Changing a minibinder against a LuxR family regulator

A glycine, bare of any side chain, lies among small and hydrophobic residues on a helix at this binding site. The target was a LuxR family transcriptional regulatory protein from the Leptolyngbya group, possibly just one domain of it.

Target sequence: MIRVFIIAQSIVTQAGLTALLTPDLAIAGSAIRPASISSAIDASDATVILLEQDAMSDVSEVEIPIVLLLDDSSAIAEFLQAGIRSILPSDVSREQLTEAIKATSAGLSVLHPELIDSMFVPTVRSSEPMPLTPREVEVLTMLAEGLGNKAIAQHLNLSEHTVKFHISSIFSKLDVSSRTEAVILGAKQGWILL

Starting binder: NEYAELFDTMVDQFDEFMEENGFDLDPDELKDLEEIIKWYDKLEKLLEKFDDSDDDDDDDKIDNEITKAMVELAKFFIKFGKKFDKQQKQ

Predicted starting complex, target first:
């Protein structure tokens, strides 16, 4: 039986998330910004964790699946590397959240379409590196200048979601996992000037 | 109705949050608070109707309305709470 442990950023978001999932899913417990997620769930019979990004702590010792509610997608690759296989926007519908938790508990990985649509590259090539688009070069230049996603969105007249998509695409094309790596490699490969 | 206990718990948790955080609300926070109050009022009325209702077609309609109102209240709790974590920064 699916039993959800809620790791929330505040008592009011915990209350909202609890109500959103009830009665479709059983709530095994909750904690607000615990110092250790593994300790918070230790005495529970939880089979899945629902985790708010701002309540995140080290997940390296957590052995049950995690569904992450993401407020800032700039680190999606980092979360995937940490073993978080299901990631949704924090404003996801009740139905999508419930079904994502069920699928994650069954061993599947779930990414919301907003995250996938911007990351998806319709190619099936074996080894050829893909060039950065002109828009991706503009975004990478602003990353090198130290601008955050909101500032980049304002400068380019884009949504923050679109900027996060471009950053994820840049990271994939350059095969890097951080802003610093992207800037260094982008300069080294001649896409931008430092 | 099973939502009645959940609703009472939500009200208590929200009251606790507001005792610690309900100061200097900006216009967006006030707008979300107004929505929370609106859904509180609607849920109280619906739960009263459910308790007064006989077991007929009206009970099914009231249950559906209670569920929809609980989902809306939950969404505003999440939205409102996220705004306040920025004020407790740092």
């Amino acid at each position: 039986m699916i039993r959800v442990f809620i790791i929330a950023q505040s008592i009011v978001t915990q209350a909202g998330l609890t109500a959103l999932l009830t009665p479709d899913l059983a709530i095994a417990g909750s904690a607000i910004r615990p110092a250790s997620i593994s300790s918070a769930i230790d005495a529970s019979d939880a089979t899945v964790i629902l985790l708010e990004q701002d309540a995140m702590s080290d997940v390296s010792e957590v052995e049950i699946p995690i569904v992450l509610l993401l407020d800032d997608s700039s680190a999606i690759a980092e979360f995937l590397q940490a073993g978080i296989r299901s990631i949704l926007p924090s404003d996801v519908s009740r139905e999508q959240l419930t079904e994502a938790i069920k699928a994650t508990s069954a061993g599947l990985s779930v990414l919301h379409p907003e995250l996938i649509d911007s990351m998806f590259v319709p190619t099936v090539r074996s080894s050829e590196p893909m060039p950065l688009t002109p828009r991706e070069v503009e975004v990478l230049t602003m990353l090198a200048e130290g601008l955050g996603n909101k500032a980049i969105a304002q400068h380019l007249n884009l949504s923050e979601h679109t900027v996060k998509f471009h950053i994820s695409s840049i990271f994939s094309k350059l095969d890097v996992s951080s802003r610093t790596e992207a800037v260094i490699l982008g300069a080294k490969q001649g896409w931008i000037l430092l | 109705n099973e939502y009645a206990e959940l609703f009472d718990t939500m009200v208590d948790q929200f009251d606790e949050f507001m005792e610690e955080n309900g100061f200097d609300l900006d216009p967006d926070e006030l707008k979300d608070l107004e929505e929370i109050i609106k859904w509180y009022d609607k849920l109280e009325k619906l739960l009263e109707k459910f308790d007064d209702s006989d077991d007929d077609d009206d009970d099914d309609k009231i249950d559906n309305e209670i569920t929809k109102a609980m989902v809306e209240l939950a969404k505003f709790f999440i939205k409102f709470g996220k705004k306040f974590d920025k004020q407790q920064k740092q």

All structures and binding outcomes here were computed, not measured. The 90-residue binder faced the target with helices 1 and 3. Each step altered the parent, meaning the best design so far. Changed residues belong to the binder, and their contact partners to the target.

Step 1. In helix 3, p.Gly81Asp replaced a glycine grazing target Ser10, Val12 and Thr13, and p.Asp85Glu lengthened a side chain hydrogen-bonded to Gln9. Swapped into the parent, the changes severely impaired predicted binding. No reliable pose emerged. Aspartate may have crowded a close approach, or glutamate overreached Gln9.

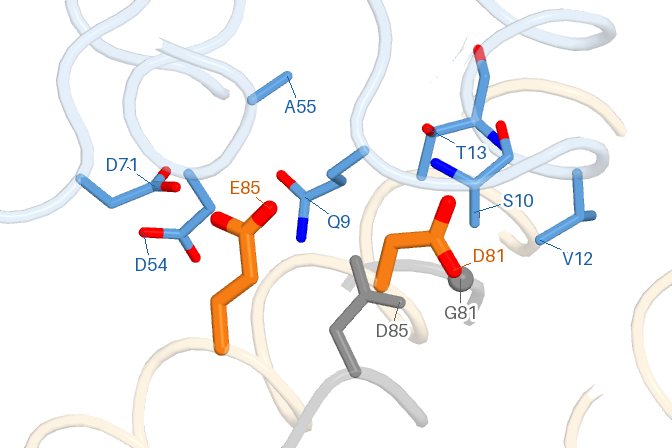
Changes p.Gly81Asp and p.Asp85Glu on the parent's pose near target Gln9, Ser10, Val12 and Thr13, with old side chains gray, new ones orange and target residues blue. Throughout, dashed lines are the polar contacts of just the one model drawn; the text counts only contacts that most of the models share.

Step 2. In helix 1, p.Tyr3Asp removed a ring resting on target Pro23, and p.Phe17Arg one lying against Ser10, Ile11 and Val12. The mutant looked like a long stride backward in predicted binding. Its placement was uncertain, plausibly because charged groups are poor substitutes for rings on hydrophobic surfaces.

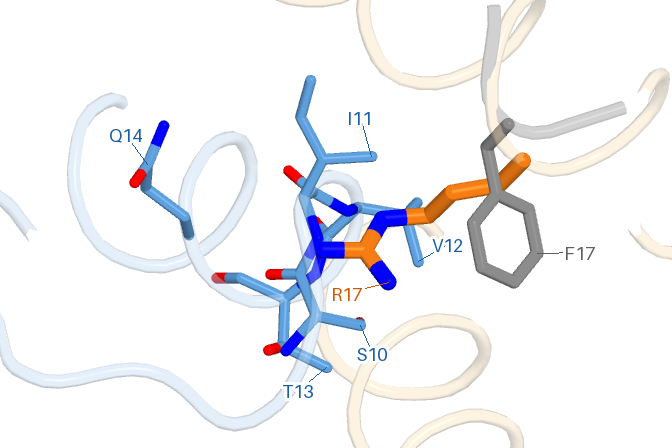
Change p.Phe17Arg on the parent's pose near target Ser10, Ile11 and Val12.

Step 3. The change p.Phe14Lys replaced a helix 1 contact with target Val12, while p.Asp85Asn neutralized the partner of Gln9. Together they rendered the modelled binder far less sticky. It found no convincing pose. Lysine beside a valine seemed a poor match, though the lost negative charge could also have mattered.

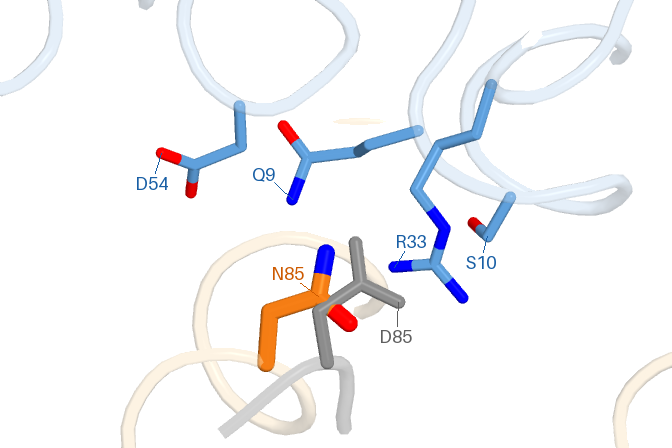
Change p.Asp85Asn on the parent's pose near target Gln9 and Ser10.

Step 4. In helix 3, p.Ala74Ser altered a residue nestled against target Gly16, Ala19 and Leu20, and p.Asp85Leu replaced the hydrogen-bond partner of Gln9. Predicted affinity was badly compromised. No pose could be trusted. A hydroxyl may have fitted poorly in that tight nonpolar spot, and leucine's side chain cannot hydrogen-bond.

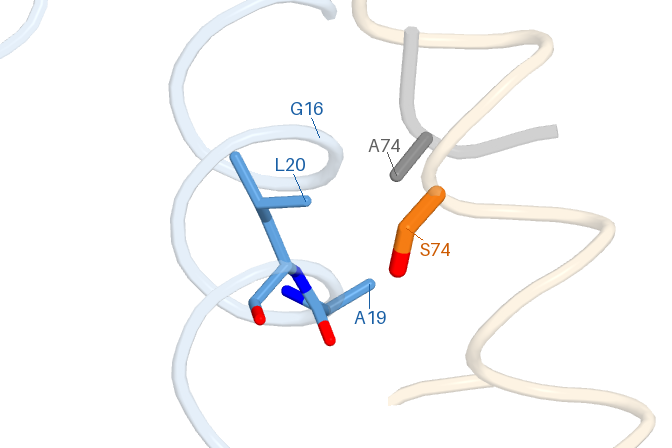
Change p.Ala74Ser beside target Gly16, Ala19 and Leu20.

Step 5. In helix 1, p.Tyr3Pro removed the ring on target Pro23, and p.Glu16Phe replaced a glutamate brushing Ile11. With both in place, the binder was predicted to fall far short of the parent. The model could not place it reliably, leaving no contacts to explain why.

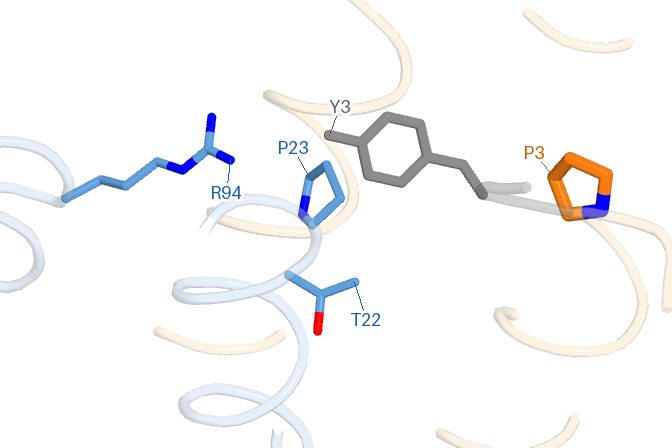
Change p.Tyr3Pro on the parent's pose near target Thr22 and Pro23.

Step 6. The change p.Ala74Gly removed the methyl facing target Gly16, Ala19 and Leu20, while p.Lys75Asp reversed a charge at the edge of Leu20. When these were applied, predicted binding went up, and the variant became the parent. Both new residues only skimmed the target. Binder Met10 gained contact with Ala15, Thr67 with Pro23 and Lys82 with Gln9, while Tyr3 eased off Pro23, Leu6 off Ala19 and Lys82 off Ser90. Losing the methyl may have let the helices settle differently, though the charge reversal could have contributed.

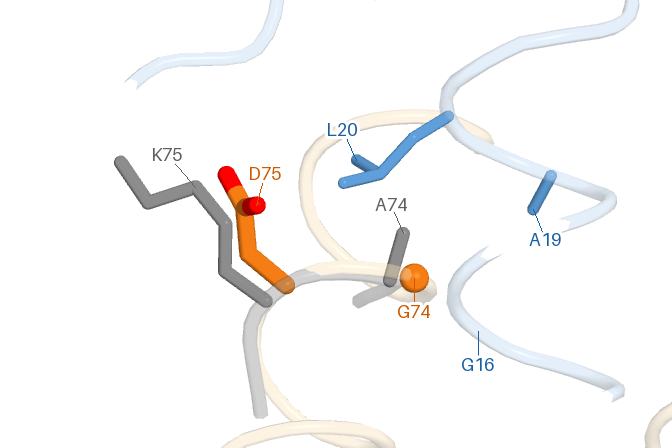
Changes p.Ala74Gly and p.Lys75Asp beside target Gly16, Ala19 and Leu20.

Step 7. In helix 1, p.Gln13Phe replaced a glutamine lying on target Ile11 and Ala15, and p.Glu16Arg reversed the charge next to Ile11. Introduced into the parent, they sharply weakened predicted binding. No dependable pose remained. Perhaps a rigid ring could not follow the surface as glutamine had, or arginine was unwelcome.

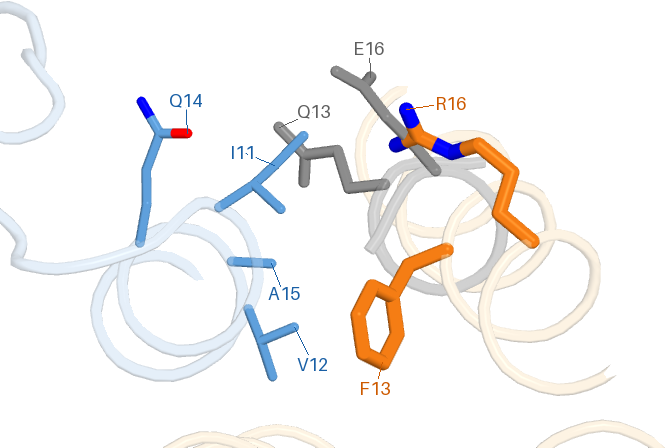
Changes p.Gln13Phe and p.Glu16Arg near target Ile11 and Ala15.

Step 8. The change p.Glu16His revisited the fringe of target Ile11, and p.Phe17Leu shrank the side chain covering Ser10, Ile11 and Val12. In the model, this mutant looked like a major setback. Its pose was unresolved. Leucine is hydrophobic but may have covered too little of the patch; histidine's share was unknown.

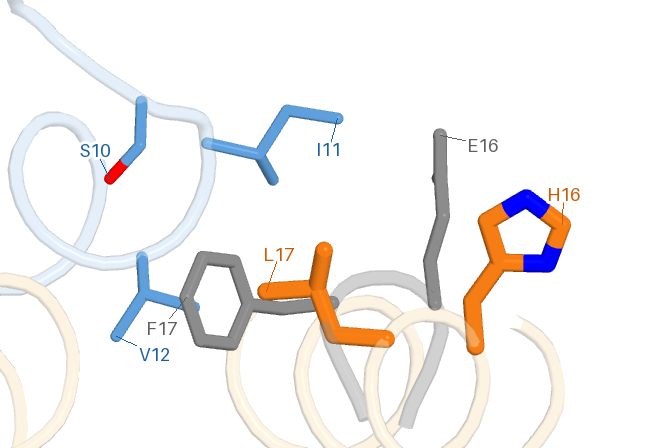
Changes p.Glu16His and p.Phe17Leu near target Ser10, Ile11 and Val12.

Step 9. The change p.Gln13Ile put a branched residue against target Ile11 and Ala15, while p.Ile78Gly stripped away a helix 3 side chain lying on Gly16, Leu17 and Leu20. The pair made the binder much less sticky in the prediction. No credible pose formed. Glycine probably left a hollow at the center of the interface, though isoleucine may also have fitted badly.

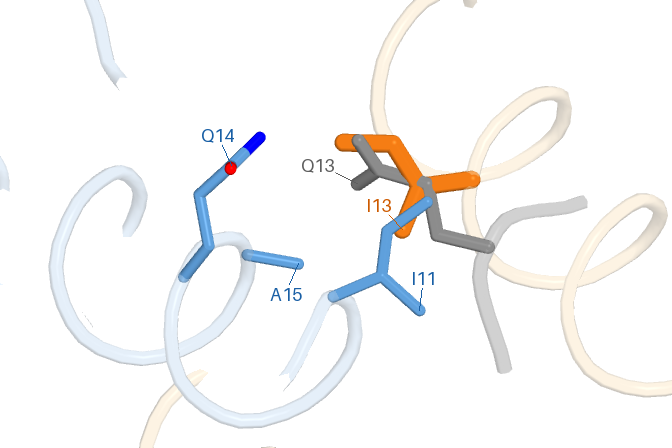
Change p.Gln13Ile near target Ile11 and Ala15.

Step 10. The change p.Phe14Leu trimmed a contact with target Val12, and p.Phe77Tyr added a hydroxyl to the helix 3 ring on Val12, Ala15 and Gly16. Computed affinity was heavily compromised. Tyr77 kept those partners, but Leu14 made no lasting contact. Binder Lys82 shifted from Gln9 toward Ser90, and Lys89 neared the like-charged Arg33. Uncovering Val12 or burying a hydroxyl could each have been costly.

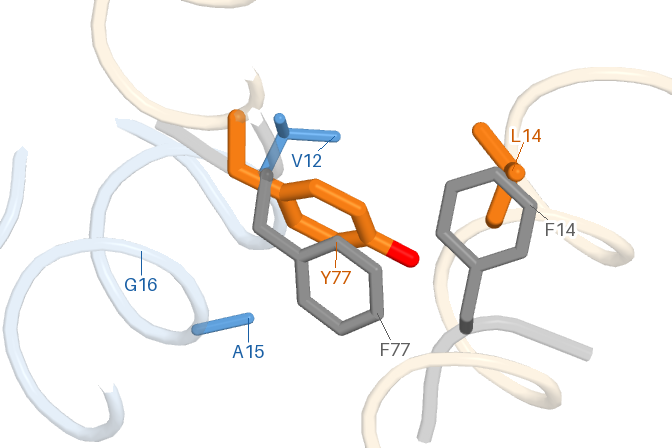
Changes p.Phe14Leu and p.Phe77Tyr near target Val12, Ala15 and Gly16.

Step 11. The change p.Tyr3Ile replaced a ring now only grazing target Thr22 and Pro23, and p.Phe14Trp enlarged the ring on Val12. So altered, the binder was expected to trail the parent by a wide margin. Ile3 lost touch, while Trp14 stayed on Val12. Binder Gln13 gained a hydrogen bond to Gln14 and Glu16 settled on Ile11, but Phe17 left Ser10 and Lys82 left Gln9. The larger ring may have shifted the fit.

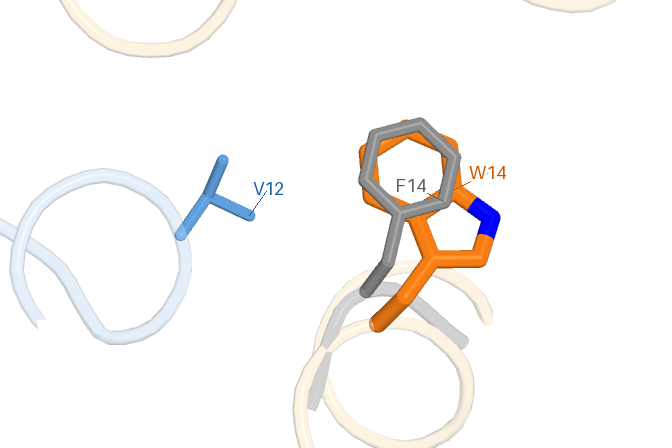
Change p.Phe14Trp beside target Val12.

Step 12. The change p.Phe17Trp enlarged the ring on target Ser10, Ile11 and Val12. Alongside it, p.Lys82Arg replaced a helix 3 lysine hydrogen-bonded to Gln9 and salt-bridged to Glu52 and Asp71. With these applied, predicted binding rose, and both were carried forward. Trp17 lay on Ile11 and Val12. Arg82 gave up Gln9 and Asp71, kept Glu52, and rested on Ser90, hydrogen-bonding to its backbone. The broader ring, arginine's ability to span several acceptors, or both may have helped.

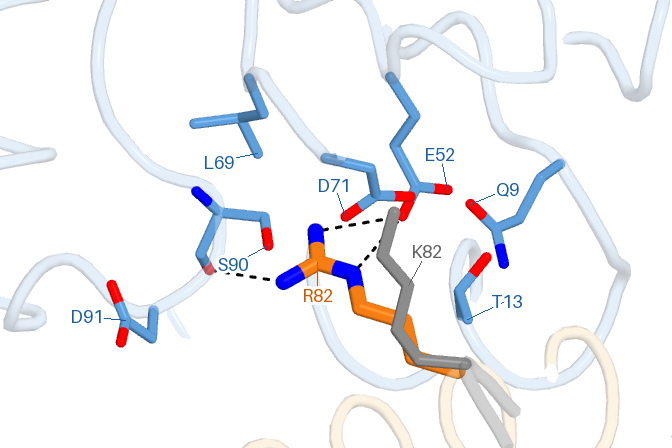
Change p.Lys82Arg near target Gln9, Glu52, Asp71 and Ser90.

Step 13. In helix 3, p.Met70Arg replaced a methionine brushing target Ala19, and p.Val71His a valine against Pro23 and Arg94. Placed in the new parent, they greatly impaired predicted binding. Yet Arg70 hydrogen-bonded to Thr22, and His71 touched Leu20 and hydrogen-bonded to Arg94 and the Thr22 backbone. Binder Leu6 lost Thr22, and Thr67 lost Pro23. The new bonds perhaps failed to repay lost packing and the cost of stripping water from arginine.

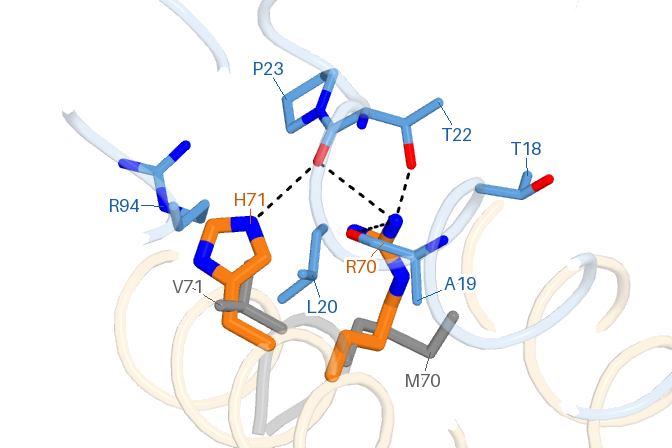
Changes p.Met70Arg and p.Val71His near target Ala19, Thr22 and Arg94.

Step 14. The change p.Met10Leu shortened a helix 1 side chain spanning target Ala15 and Ala19, while p.Val71His again replaced the valine on Pro23 and Arg94. The mutant looked like a step backward in modelled binding. Leu10 reached only Ala15, and His71 bonded as before. Binder Tyr3 regained Pro23 as Thr67 lost it. Methionine's reach may have mattered over these small alanines.

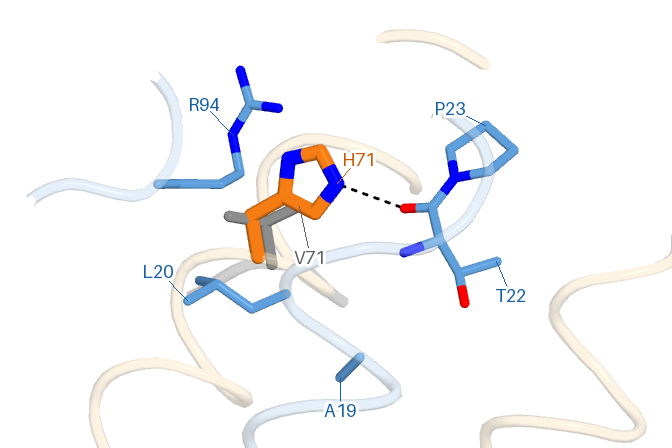
Change p.Val71His near target Leu20, Thr22, Pro23 and Arg94.

Step 15. Here p.Val71His, at target Pro23 and Arg94, accompanied p.Ile78Val, which trimmed the residue on Gly16, Leu17 and Leu20. They left the modelled binder about as sticky as before, and the parent stayed. Val78 lost Leu20, which His71 touched instead, and binder Thr67 again lost Pro23. Valine apparently preserved enough central packing, perhaps with histidine compensating.

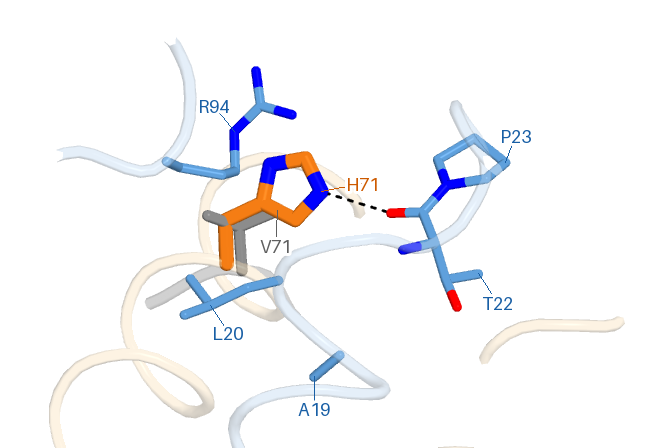
Change p.Val71His beside target Leu20, Thr22 and Arg94.

Step 16. The change p.Val71His, again at target Pro23 and Arg94, came with p.Phe80Met, replacing a helix 3 ring that skimmed Val12. Predicted affinity was essentially unaltered, and neither was kept. Met80 had no stable contact, while His71 made its usual bonds and binder Thr67 left Pro23. Histidine thus seemed roughly neutral, pointing to Arg70 and Leu10 as the likelier liabilities in steps 13 and 14.

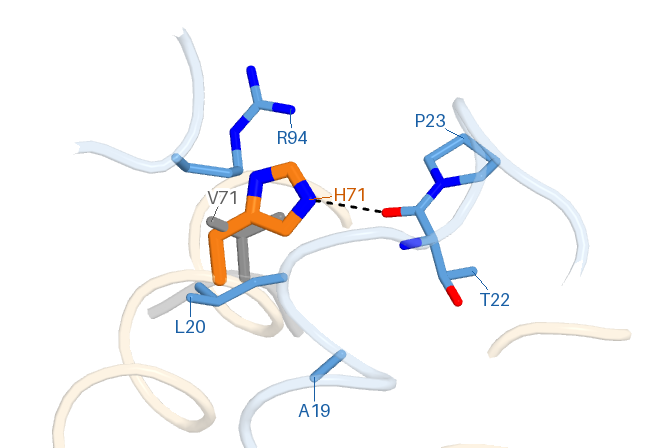
Change p.Val71His near target Thr22, Pro23 and Arg94.

Step 17. The change p.Leu6Arg replaced a helix 1 leucine on target Thr22, and p.Lys89Arg a helix 3 lysine salt-bridged to Asp54. With both present, the binder was predicted to underperform the parent. Arg6 still lay on Thr22, and Arg89 bridged to Asp71 as well as Asp54. These contacts did not explain the decline.

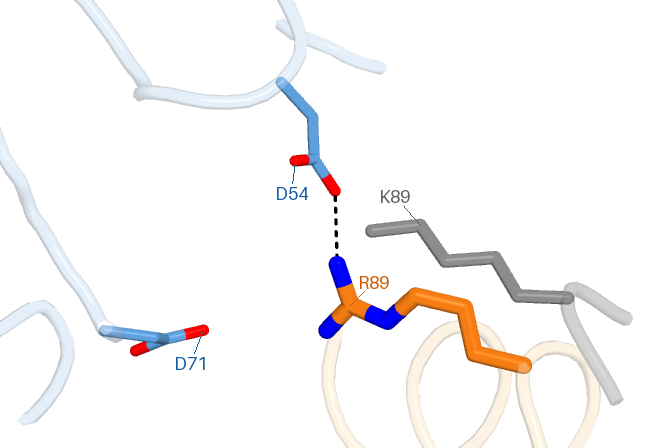
Change p.Lys89Arg near target Asp54 and Asp71.

Step 18. The change p.Val11Glu altered a helix 1 residue with no regular target contact, and p.Phe80Met again replaced the ring skimming target Val12. When they were applied, predicted binding stayed about flat, and the parent remained. Neither new residue engaged the target, suggesting both positions were peripheral.

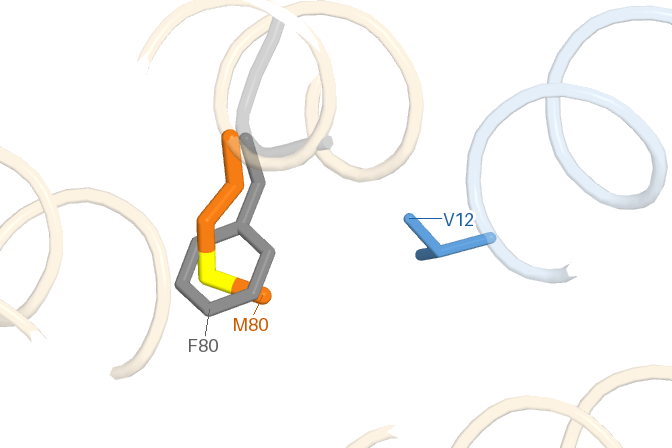
Change p.Phe80Met near target Val12.

The best design came from step 12 and carried p.Phe17Trp, p.Ala74Gly, p.Lys75Asp and p.Lys82Arg. It was predicted to bind better than the start, with a confidently modelled interface.

Final binder: NEYAELFDTMVDQFDEWMEENGFDLDPDELKDLEEIIKWYDKLEKLLEKFDDSDDDDDDDKIDNEITKAMVELGDFFIKFGRKFDKQQKQ

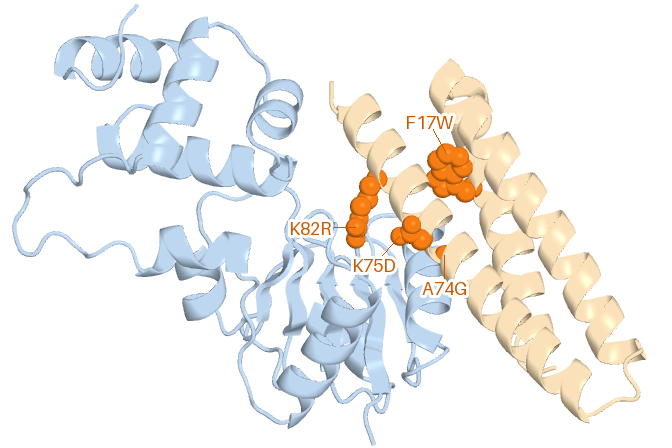
The final complex, with target pale blue, binder pale orange and side chains differing from the start as orange spheres.

Because changes came in pairs, lessons about single positions remain inferences. The predictions favored hydrophobic cover for the target helix from Ile11 to Leu20: binder Phe14 on Val12, a large aromatic at 17 on Ile11 and Val12, Phe77 over Gly16, a branched aliphatic at 78, and Met10 across Ala15 and Ala19, with Gln13 alongside. They favored minimal bulk at binder positions 74 and 81, where the chains came close. At the polar edge, the preferred design used Arg82 for target Glu52 and Ser90, Asp85 for Gln9, and Lys89 for Asp54.

The predictions disfavored variants that put charges on the hydrophobic patch, swapped its aromatic partners for leucine, emptied position 78, or replaced binder Gln13, Phe14 or Asp85. Extra hydrogen bonds and salt bridges at the rim did not by themselves promise better predicted binding.